# A nanobody against the FrhD protein

The surface this nanobody covers is a helical patch on FrhD, a bacterial coenzyme F420-reducing hydrogenase protein, where a phenylalanine and several leucines lie among charged and polar side chains. All structures here are computer models, and every effect on binding is predicted from them rather than measured.

Target sequence: MANGFSGYESKTVVVLGIGNVLFGDDGFGPEVIEFLQEKYTVPENVVLINAGCSARSILFDILLSEKKPEKIIIIDAFDIGLKPGKIFEINIDEIPENKIDDFSMHQIPTSNLLKELRDASKIEIKIISCQPENIPETVSMGLSGKISNAIPAVCRLVMKEIKKQPVK

Starting nanobody: QVQLQESGGGLVQAGGSLRLSCAVSGITVSDYSMYWYRQAPGKQRELVAIILSNDDAGYADSAKGRFTISRDNTKNTVYLQMDNLKPEDTAVYYCNARRGTTSYWGQGTQVTVSS

Here is the predicted structure of the unmutated complex.
Amino acid sequence: MANGFSGYESKTVVVLGIGNVLFGDDGFGPEVIEFLQEKYTVPENVVLINAGCSARSILFDILLSEKKPEKIIIIDAFDIGLKPGKIFEINIDEIPENKIDDFSMHQIPTSNLLKELRDASKIEIKIISCQPENIPETVSMGLSGKISNAIPAVCRLVMKEIKKQPVK
Amino acid sequence: QVQLQESGGGLVQAGGSLRLSCAVSGITVSDYSMYWYRQAPGKQRELVAIILSNDDAGYADSAKGRFTISRDNTKNTVYLQMDNLKPEDTAVYYCNARRGTTSYWGQGTQVTVSS
């Protein structure tokens, strides 16, 4: 997937769907992106990216680029013990620091890269997540019903966030 | 007082290698993100490499595969190993330590790559 090119260079809002569609509810982020692309028209300043398992590379490319977005919206499934299908935001200041940024495991992403984007590059970071029901250890494609049913609500939250004025 | 001192620059033939060092005092490098920038004459300063406090590292497209950023916490020093150098790499190279909005800069070291 060629998501590492500068297709976001003129975009002020980047929306990333993170996760592996081969492992049950871990496919939530990518599925939300596909739903947005299929059912919505986004403003010209916005790009929707199915990041899959390549989020680290995309985020470093943004960090190293001269032209940066004003906002990055991250969509992921993350298990924090809530009721399956519950939609929540992740505060990056509450993510434990790690030595390695590991988006492929769908833990809360290591906060170092996200904090660097926010603090050094002054990019607003919004993380919208859904509590998974099932992330199997073997390949098992398809979202559980509760997680699939959360997609429309997450899309509405994303569209609302896309239309917000930049925080000054 | 915080001091970042770059060294290891110089004149090198195209295809050659250099290792830049950034010796740091007054702060602990492992608590900071460390950046290498470069600035060629008449051009804007550009970011070349970053090493985050958790040792994760990223590189500009012009540096990928040729440059390696690293950190030695026992020496409080950051390195930029530059291999397969090209004339386009000619620039003053700067070390920068960042933590949130706090930022410290070195004075730079000249790298000149002849054809």

Numbering runs sequentially along each chain and follows no antibody scheme. At the start, the binder's Leu47, Ile50 and Leu52 together cover target Phe60, Leu63, Leu64 and Leu113, while polar contacts reach target Arg56, Asp61, Asn112 and Glu116. Each variant is made by editing the incumbent, the best binder so far, and is compared with it.

## 1. N54D

Does N54D weaken or strengthen the binder's grip? It is predicted to weaken it. In CDR2, Asn54 rests against target Asn112. Aspartate keeps that contact and adds hydrogen bonds to target Thr110 and Asn112, so the contacts do not explain the decline. The starting design remains the incumbent.

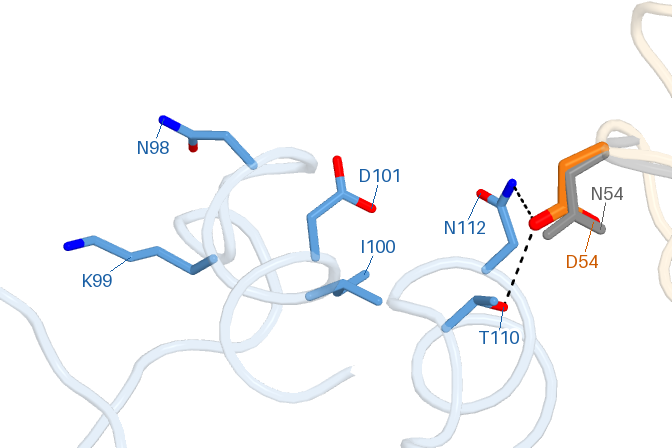
N54D is shown near target Thr110 and Asn112, with the old side chain gray, the new one orange and target residues blue. The close-ups each come from a single predicted structure, whose polar contacts are dashed; only those that persist from model to model count as bonds in the text.

## 2. S103A

Does the S103A variant bind less well than the incumbent? No, it is expected to bind about as well. Neither serine nor alanine makes a lasting target contact from this CDR3 position, which suggests that the hydroxyl matters little. The edit is not kept.

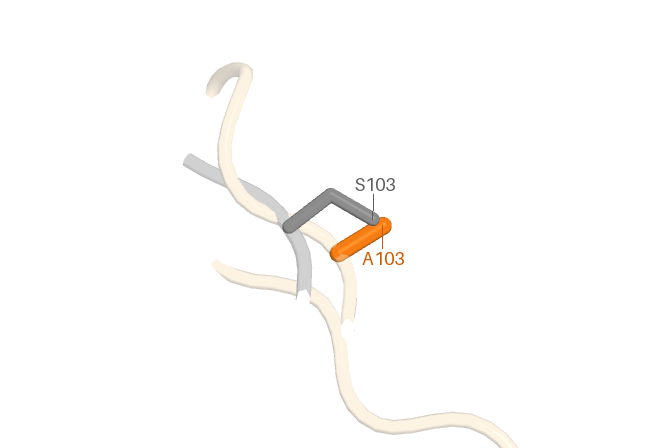
S103A is shown with no target residue close enough to draw.

## 3. V29S

What is the binding outcome of V29S? No meaningful shift is predicted. This CDR1 side chain goes from nonpolar to polar, but neither version steadily engages the target. The incumbent stays.

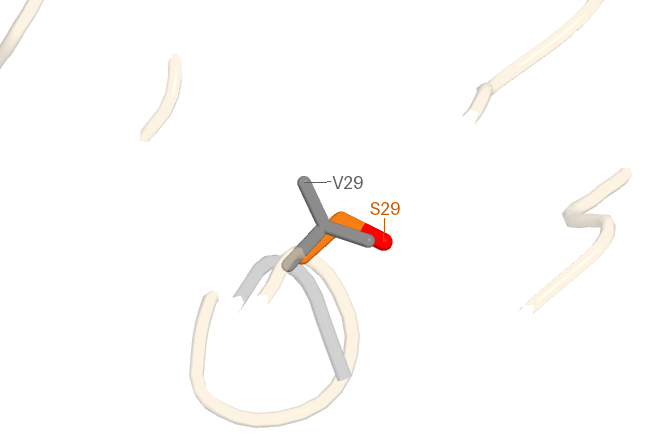
V29S appears without any target residue in drawing range.

## 4. L52K

Is the L52K variant worse at binding than the incumbent? Yes, it is predicted to be far worse. Leu52 of CDR2 nestles among target Phe60, Asn112, Leu113 and Glu116. With lysine, the binder cannot be placed reliably, and the edit is dropped. A charged tip probably suits this partly hydrophobic site poorly, even with a glutamate nearby.

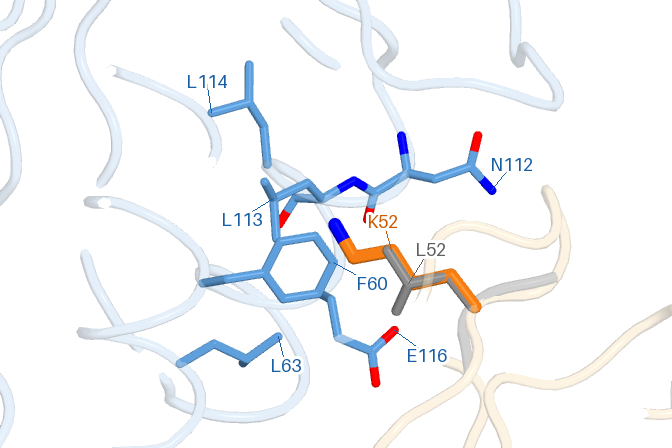
L52K is laid onto the earlier design's pose beside target Phe60, Asn112, Leu113 and Glu116.

## 5. Y35L and G58L

Are Y35L and G58L bad news for binding? Yes, predicted binding falls sharply, and both are discarded. Tyr35 in CDR1 lies against target Glu116 and hydrogen-bonds to it, while Gly58 in CDR2 only grazes target Phe60 and Leu64. The variant has no dependable bound arrangement. Losing the tyrosine hydroxyl, crowding the space beside the glycine, or both could be responsible.

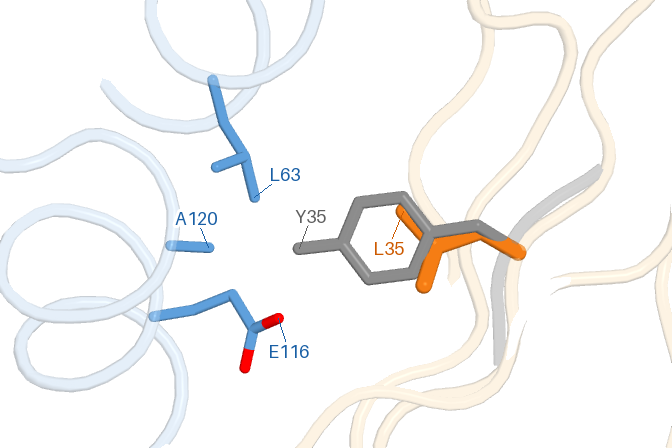
Y35L is overlaid on the earlier pose near target Leu63, Glu116 and Ala120.

## 6. G58F

Compared with the incumbent, does G58F improve binding? No, computed binding declines greatly. Gly58 just brushes target Phe60 and Leu64, and with phenylalanine in its place no convincing complex emerges. Although those neighbours are hydrophobic, there may be no room for a ring. Glycine stays.

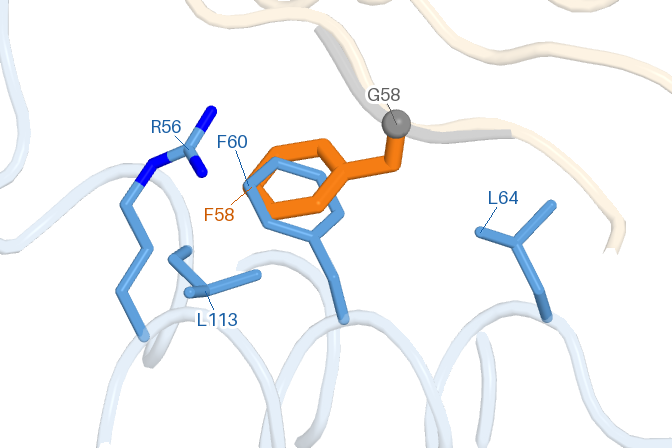
G58F is superimposed on the earlier pose with target Arg56, Phe60, Leu64 and Leu113.

## 7. L52H and D55G

Do L52H and D55G weaken or strengthen the grip? They weaken the modelled grip severely, and neither is kept. Leu52 sits against target Phe60 and Leu113, whereas Asp55, also in CDR2, has no regular partner on the target. The variant's placement is uncertain. The more polar histidine is the likelier cause, though the pair does not isolate it.

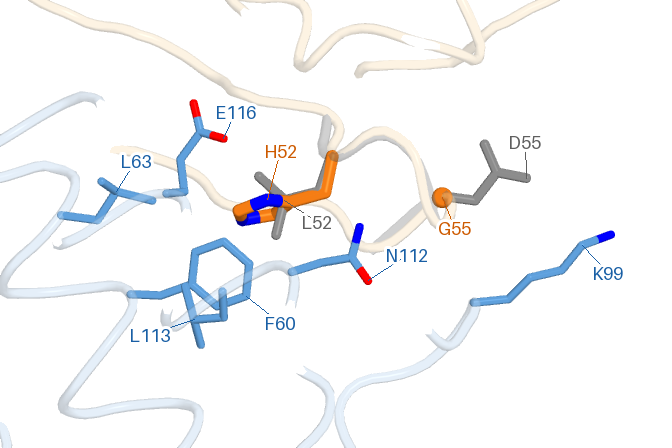
L52H and D55G are laid onto the earlier pose, with target Phe60, Lys99 and Leu113 among the residues drawn.

## 8. M34I and N54D

Does the variant with M34I and N54D bind less well than the incumbent? No, it is predicted to bind better, and both edits are carried forward. Asp54 stays against target Asn112 and gains a hydrogen bond to it, while the binder's Ser53 loses its own. Position 34 in CDR1 makes no steady target contact before or after.

Since N54D alone ranks worse, M34I makes the difference, at least alongside Asp54. The branched isoleucine may alter how the nanobody's interior supports its loops, but the contacts do not show this.

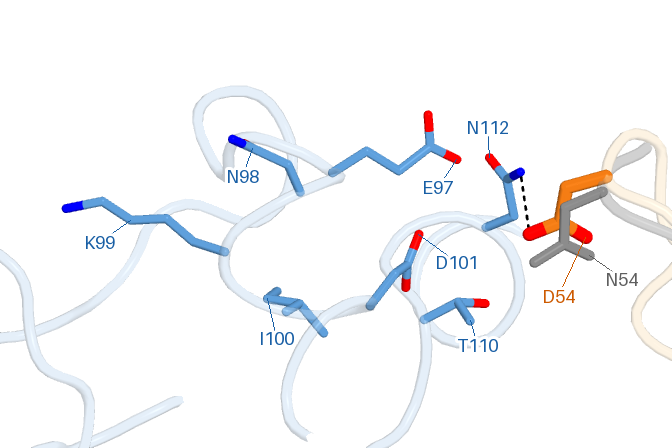
N54D is shown with target residues including Lys99, Thr110 and Asn112.

## 9. Y35W and L52S

What is the binding outcome of Y35W with L52S? A large predicted reduction, so the incumbent stands. Tryptophan lacks the hydroxyl that Tyr35 offers target Glu116, and serine is too small to reproduce the packing of Leu52 against target Phe60 and Leu113. Either change might explain why the model finds no clear way to seat the binder.

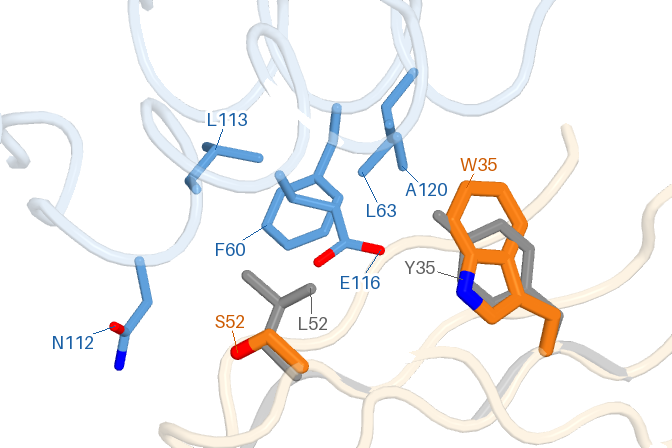
Y35W and L52S are overlaid on the earlier pose near target Phe60, Leu63, Leu113 and Glu116.

## 10. L52Q and D54H

Is the variant with L52Q and D54H worse at binding? Yes, far worse by prediction, and it is set aside. In the incumbent, Leu52 and Asp54 both touch target Asn112, but the variant yields no trustworthy contacts. Glutamine would bring a polar amide toward target Phe60, and histidine may disturb the hydrogen bond at position 54. Their effects cannot be separated.

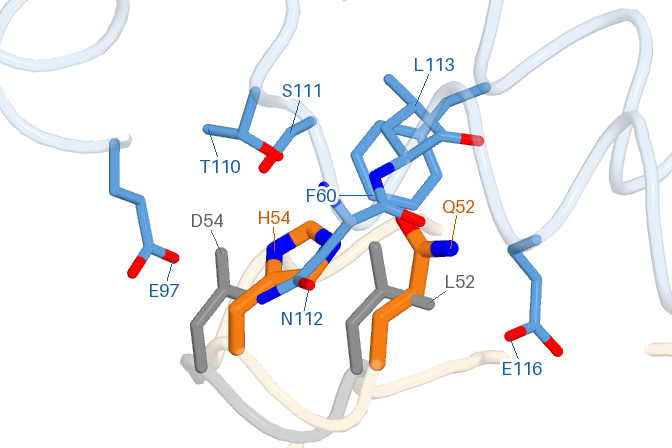
L52Q and D54H are placed on the earlier pose beside target Phe60, Thr110, Asn112 and Leu113.

## 11. S33G, Y35L and D56S

Are S33G, Y35L and D56S bad news for binding? Yes, the computed loss is large, and none is retained. Ser33 and Tyr35 of CDR1 hydrogen-bond to target Glu116, while Asp56 of CDR2 forms a salt bridge with target Arg56 and leans on target Phe60. The edits remove both hydroxyls and the charge, which plausibly explains why the binder's position becomes unclear.

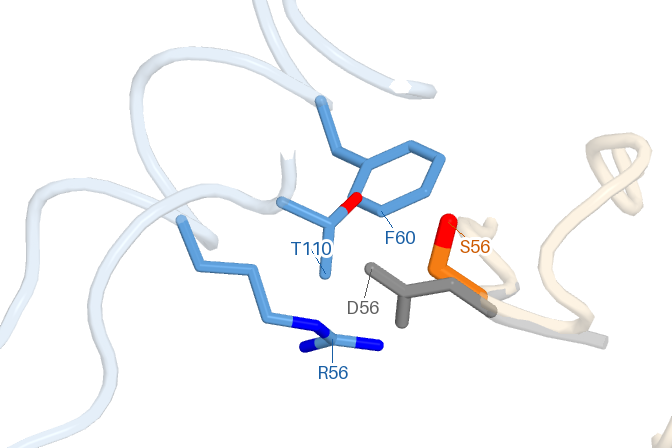
D56S is laid onto the earlier pose with target Arg56, Phe60 and Thr110.

## 12. T28P

Compared with the incumbent, does T28P improve binding? Yes, predicted binding improves, and this variant becomes the incumbent. Neither residue at this CDR1 position holds a target contact, so the contacts offer no explanation. Proline restricts the backbone and may steady a useful loop shape.

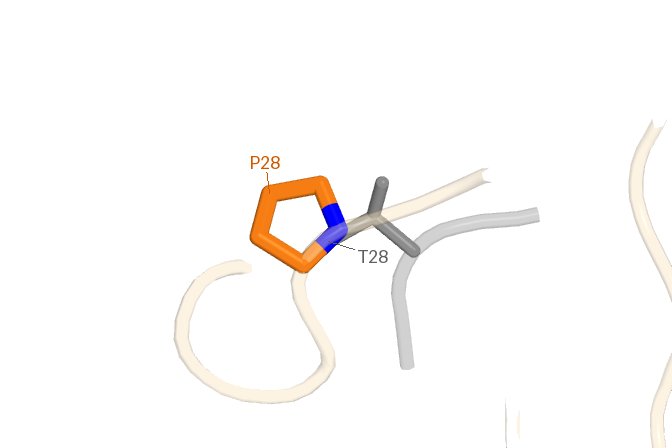
T28P is shown with no target residue near enough to include.

## 13. S53E and D54Q

Do S53E and D54Q weaken or strengthen the grip? They are expected to weaken it greatly, and both are dropped. In CDR2, Ser53 skims target Asn112 and Asp54 hydrogen-bonds to it. Both replacements are longer and may fit this spot poorly, but the modelled complex is too uncertain to tell.

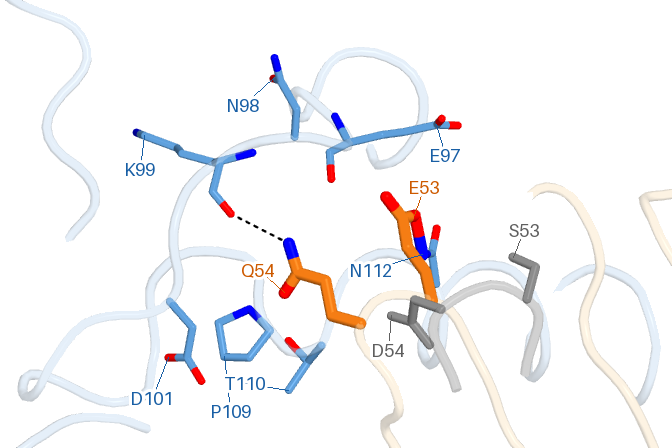
S53E and D54Q appear with target residues including Glu97, Lys99, Thr110 and Asn112.

## 14. S33T and L52M

Does the variant with S33T and L52M bind less well? Yes, much less well in the prediction, so the incumbent stays. Threonine retains a hydroxyl like the one Ser33 directs at target Glu116, and methionine is hydrophobic like the Leu52 that meets target Phe60. Even so, no reliable complex results, suggesting that exact shape matters at one or both positions.

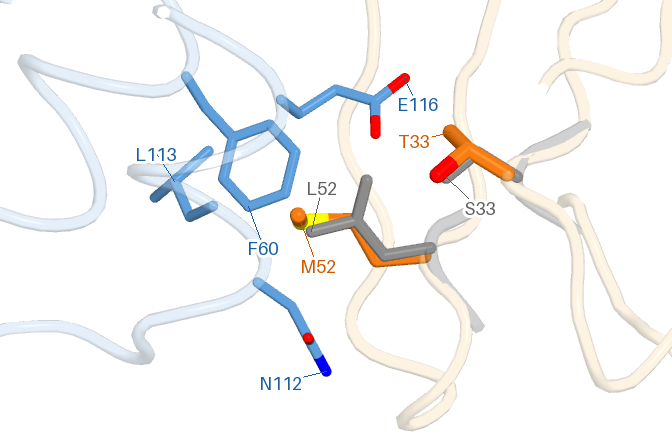
S33T and L52M are superimposed on the earlier pose near target Phe60, Asn112, Leu113 and Glu116.

## 15. Y35K

What is the binding outcome of Y35K? A steep predicted reduction, and tyrosine is kept. Lysine forms a salt bridge with target Glu116 in place of the tyrosine's hydrogen bond and packing. Elsewhere, binder Ile50 leaves target Leu64 and picks up Phe60 and Glu116, and binder Asp54 gains a hydrogen bond to target Thr110. A flexible charge pair apparently cannot make up for the lost ring and altered packing.

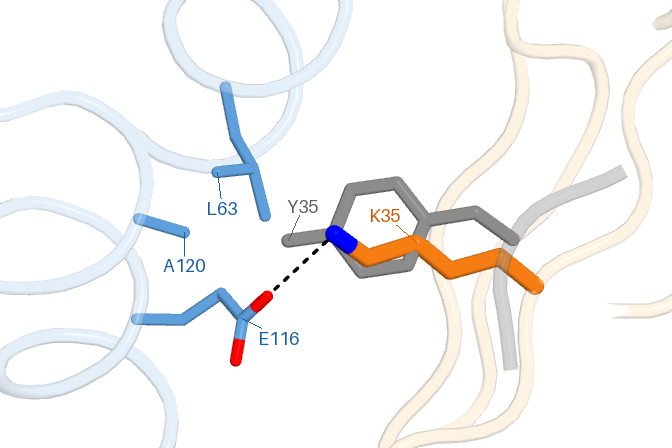
Y35K is shown beside target Leu63, Glu116 and Ala120.

## 16. L52I, S53H and R98V

Is the variant with L52I, S53H and R98V worse at binding? Yes, it is computed to be far worse and is discarded. Leu52 is well embedded in the interface, whereas Ser53 and CDR3's Arg98 only lightly touch target Asn112 and Ala120, respectively. The variant's contacts cannot be assigned with confidence. Isoleucine's different branching may spoil the fit, but either companion edit could contribute.

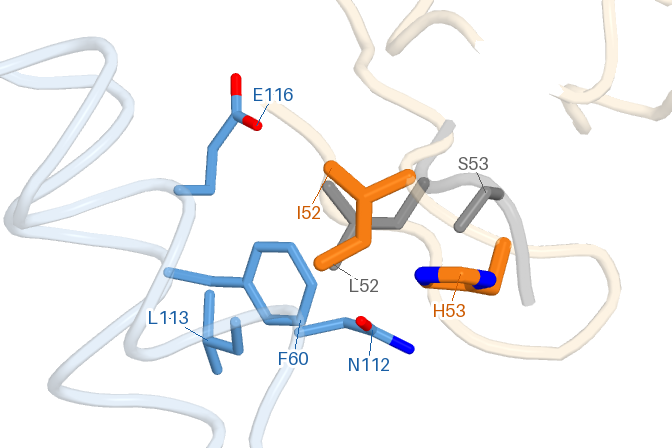
L52I and S53H are shown with target Phe60, Asn112, Leu113 and Glu116.

## 17. V29S, D55G and S103A

Are V29S, D55G and S103A bad news for binding? No, they are good news for predicted binding, and all three are adopted. None of these positions steadily contacts the target before or after. Elsewhere, CDR3's Thr101 now rests on target Asp119. Binder Asp61 no longer sits close to the like-charged target Asp61, although binder Lys64 loses its salt bridge to that same residue.

V29S and S103A are each about neutral in the starting design, which hints that Gly55 lets CDR2 adjust. However, D55G is not tested alone, so the gain belongs to the combination.

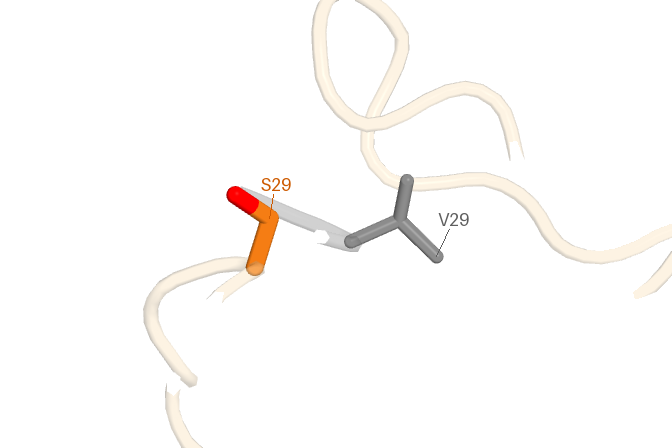
V29S is shown with no target residue close enough to appear.

## 18. S33N, D54S and A57L

Compared with the incumbent, do S33N, D54S and A57L improve binding? No, predicted binding declines heavily, and the incumbent is unchanged. Ser33 and Asp54 hydrogen-bond to target Glu116 and Asn112, respectively, and Ala57 in CDR2 makes a backbone hydrogen bond to target Arg56. The variant has no well-defined placement. Changed reach at the first two positions or added bulk at the third could disrupt these bonds.

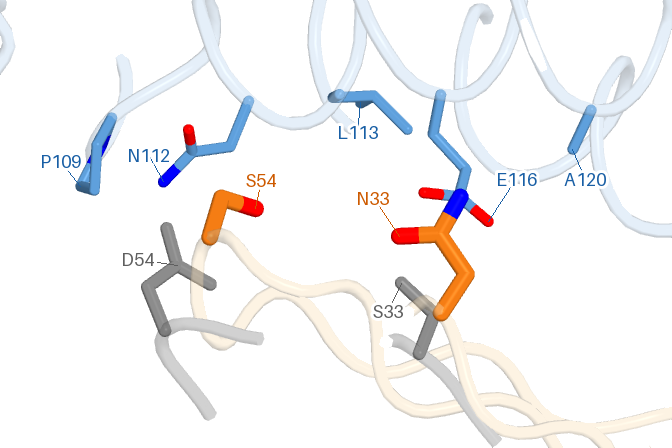
S33N and D54S are overlaid on the earlier pose near target Asn112, Leu113 and Glu116.

## The resulting design

The best design overall is variant 17, which carries T28P, V29S, M34I, N54D, D55G and S103A. It is predicted to bind far better than the starting nanobody, and its interface is modelled with confidence.

Final sequence: QVQLQESGGGLVQAGGSLRLSCAVSGIPSSDYSIYWYRQAPGKQRELVAIILSDGDAGYADSAKGRFTISRDNTKNTVYLQMDNLKPEDTAVYYCNARRGTTAYWGQGTQVTVSS

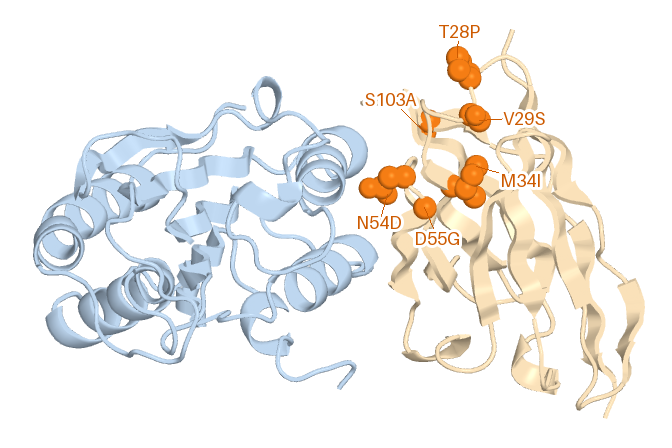
The final complex has the target in pale blue, the binder in pale orange and the side chains that differ from the start as orange spheres.

## What does this target want from a binder?

The predictions favor a hydrophobic centre, with framework Leu47 and CDR2's Ile50 on target Leu64, Ile50 also on target Leu63, and Leu52 against target Phe60 and Leu113. Every variant that replaces Leu52 fares far worse, although only lysine is tried alone.

Around that centre, they favor the hydroxyls of Ser33 and Tyr35 for target Glu116, and acidic Asp56 plus the backbone bond at Ala57 for target Arg56. A short polar residue at 54 meets target Asn112, with aspartate coming out ahead only in the company of Ile34. Thr101 adds a contact with target Asp119.

The predictions argue against lysine at binder positions 35 or 52, bulk at 58 and, less certainly, larger side chains at 53 and 54. They favor preserving the main contacts and exploring loop positions that make no steady contact with the target, where five of the six retained edits lie.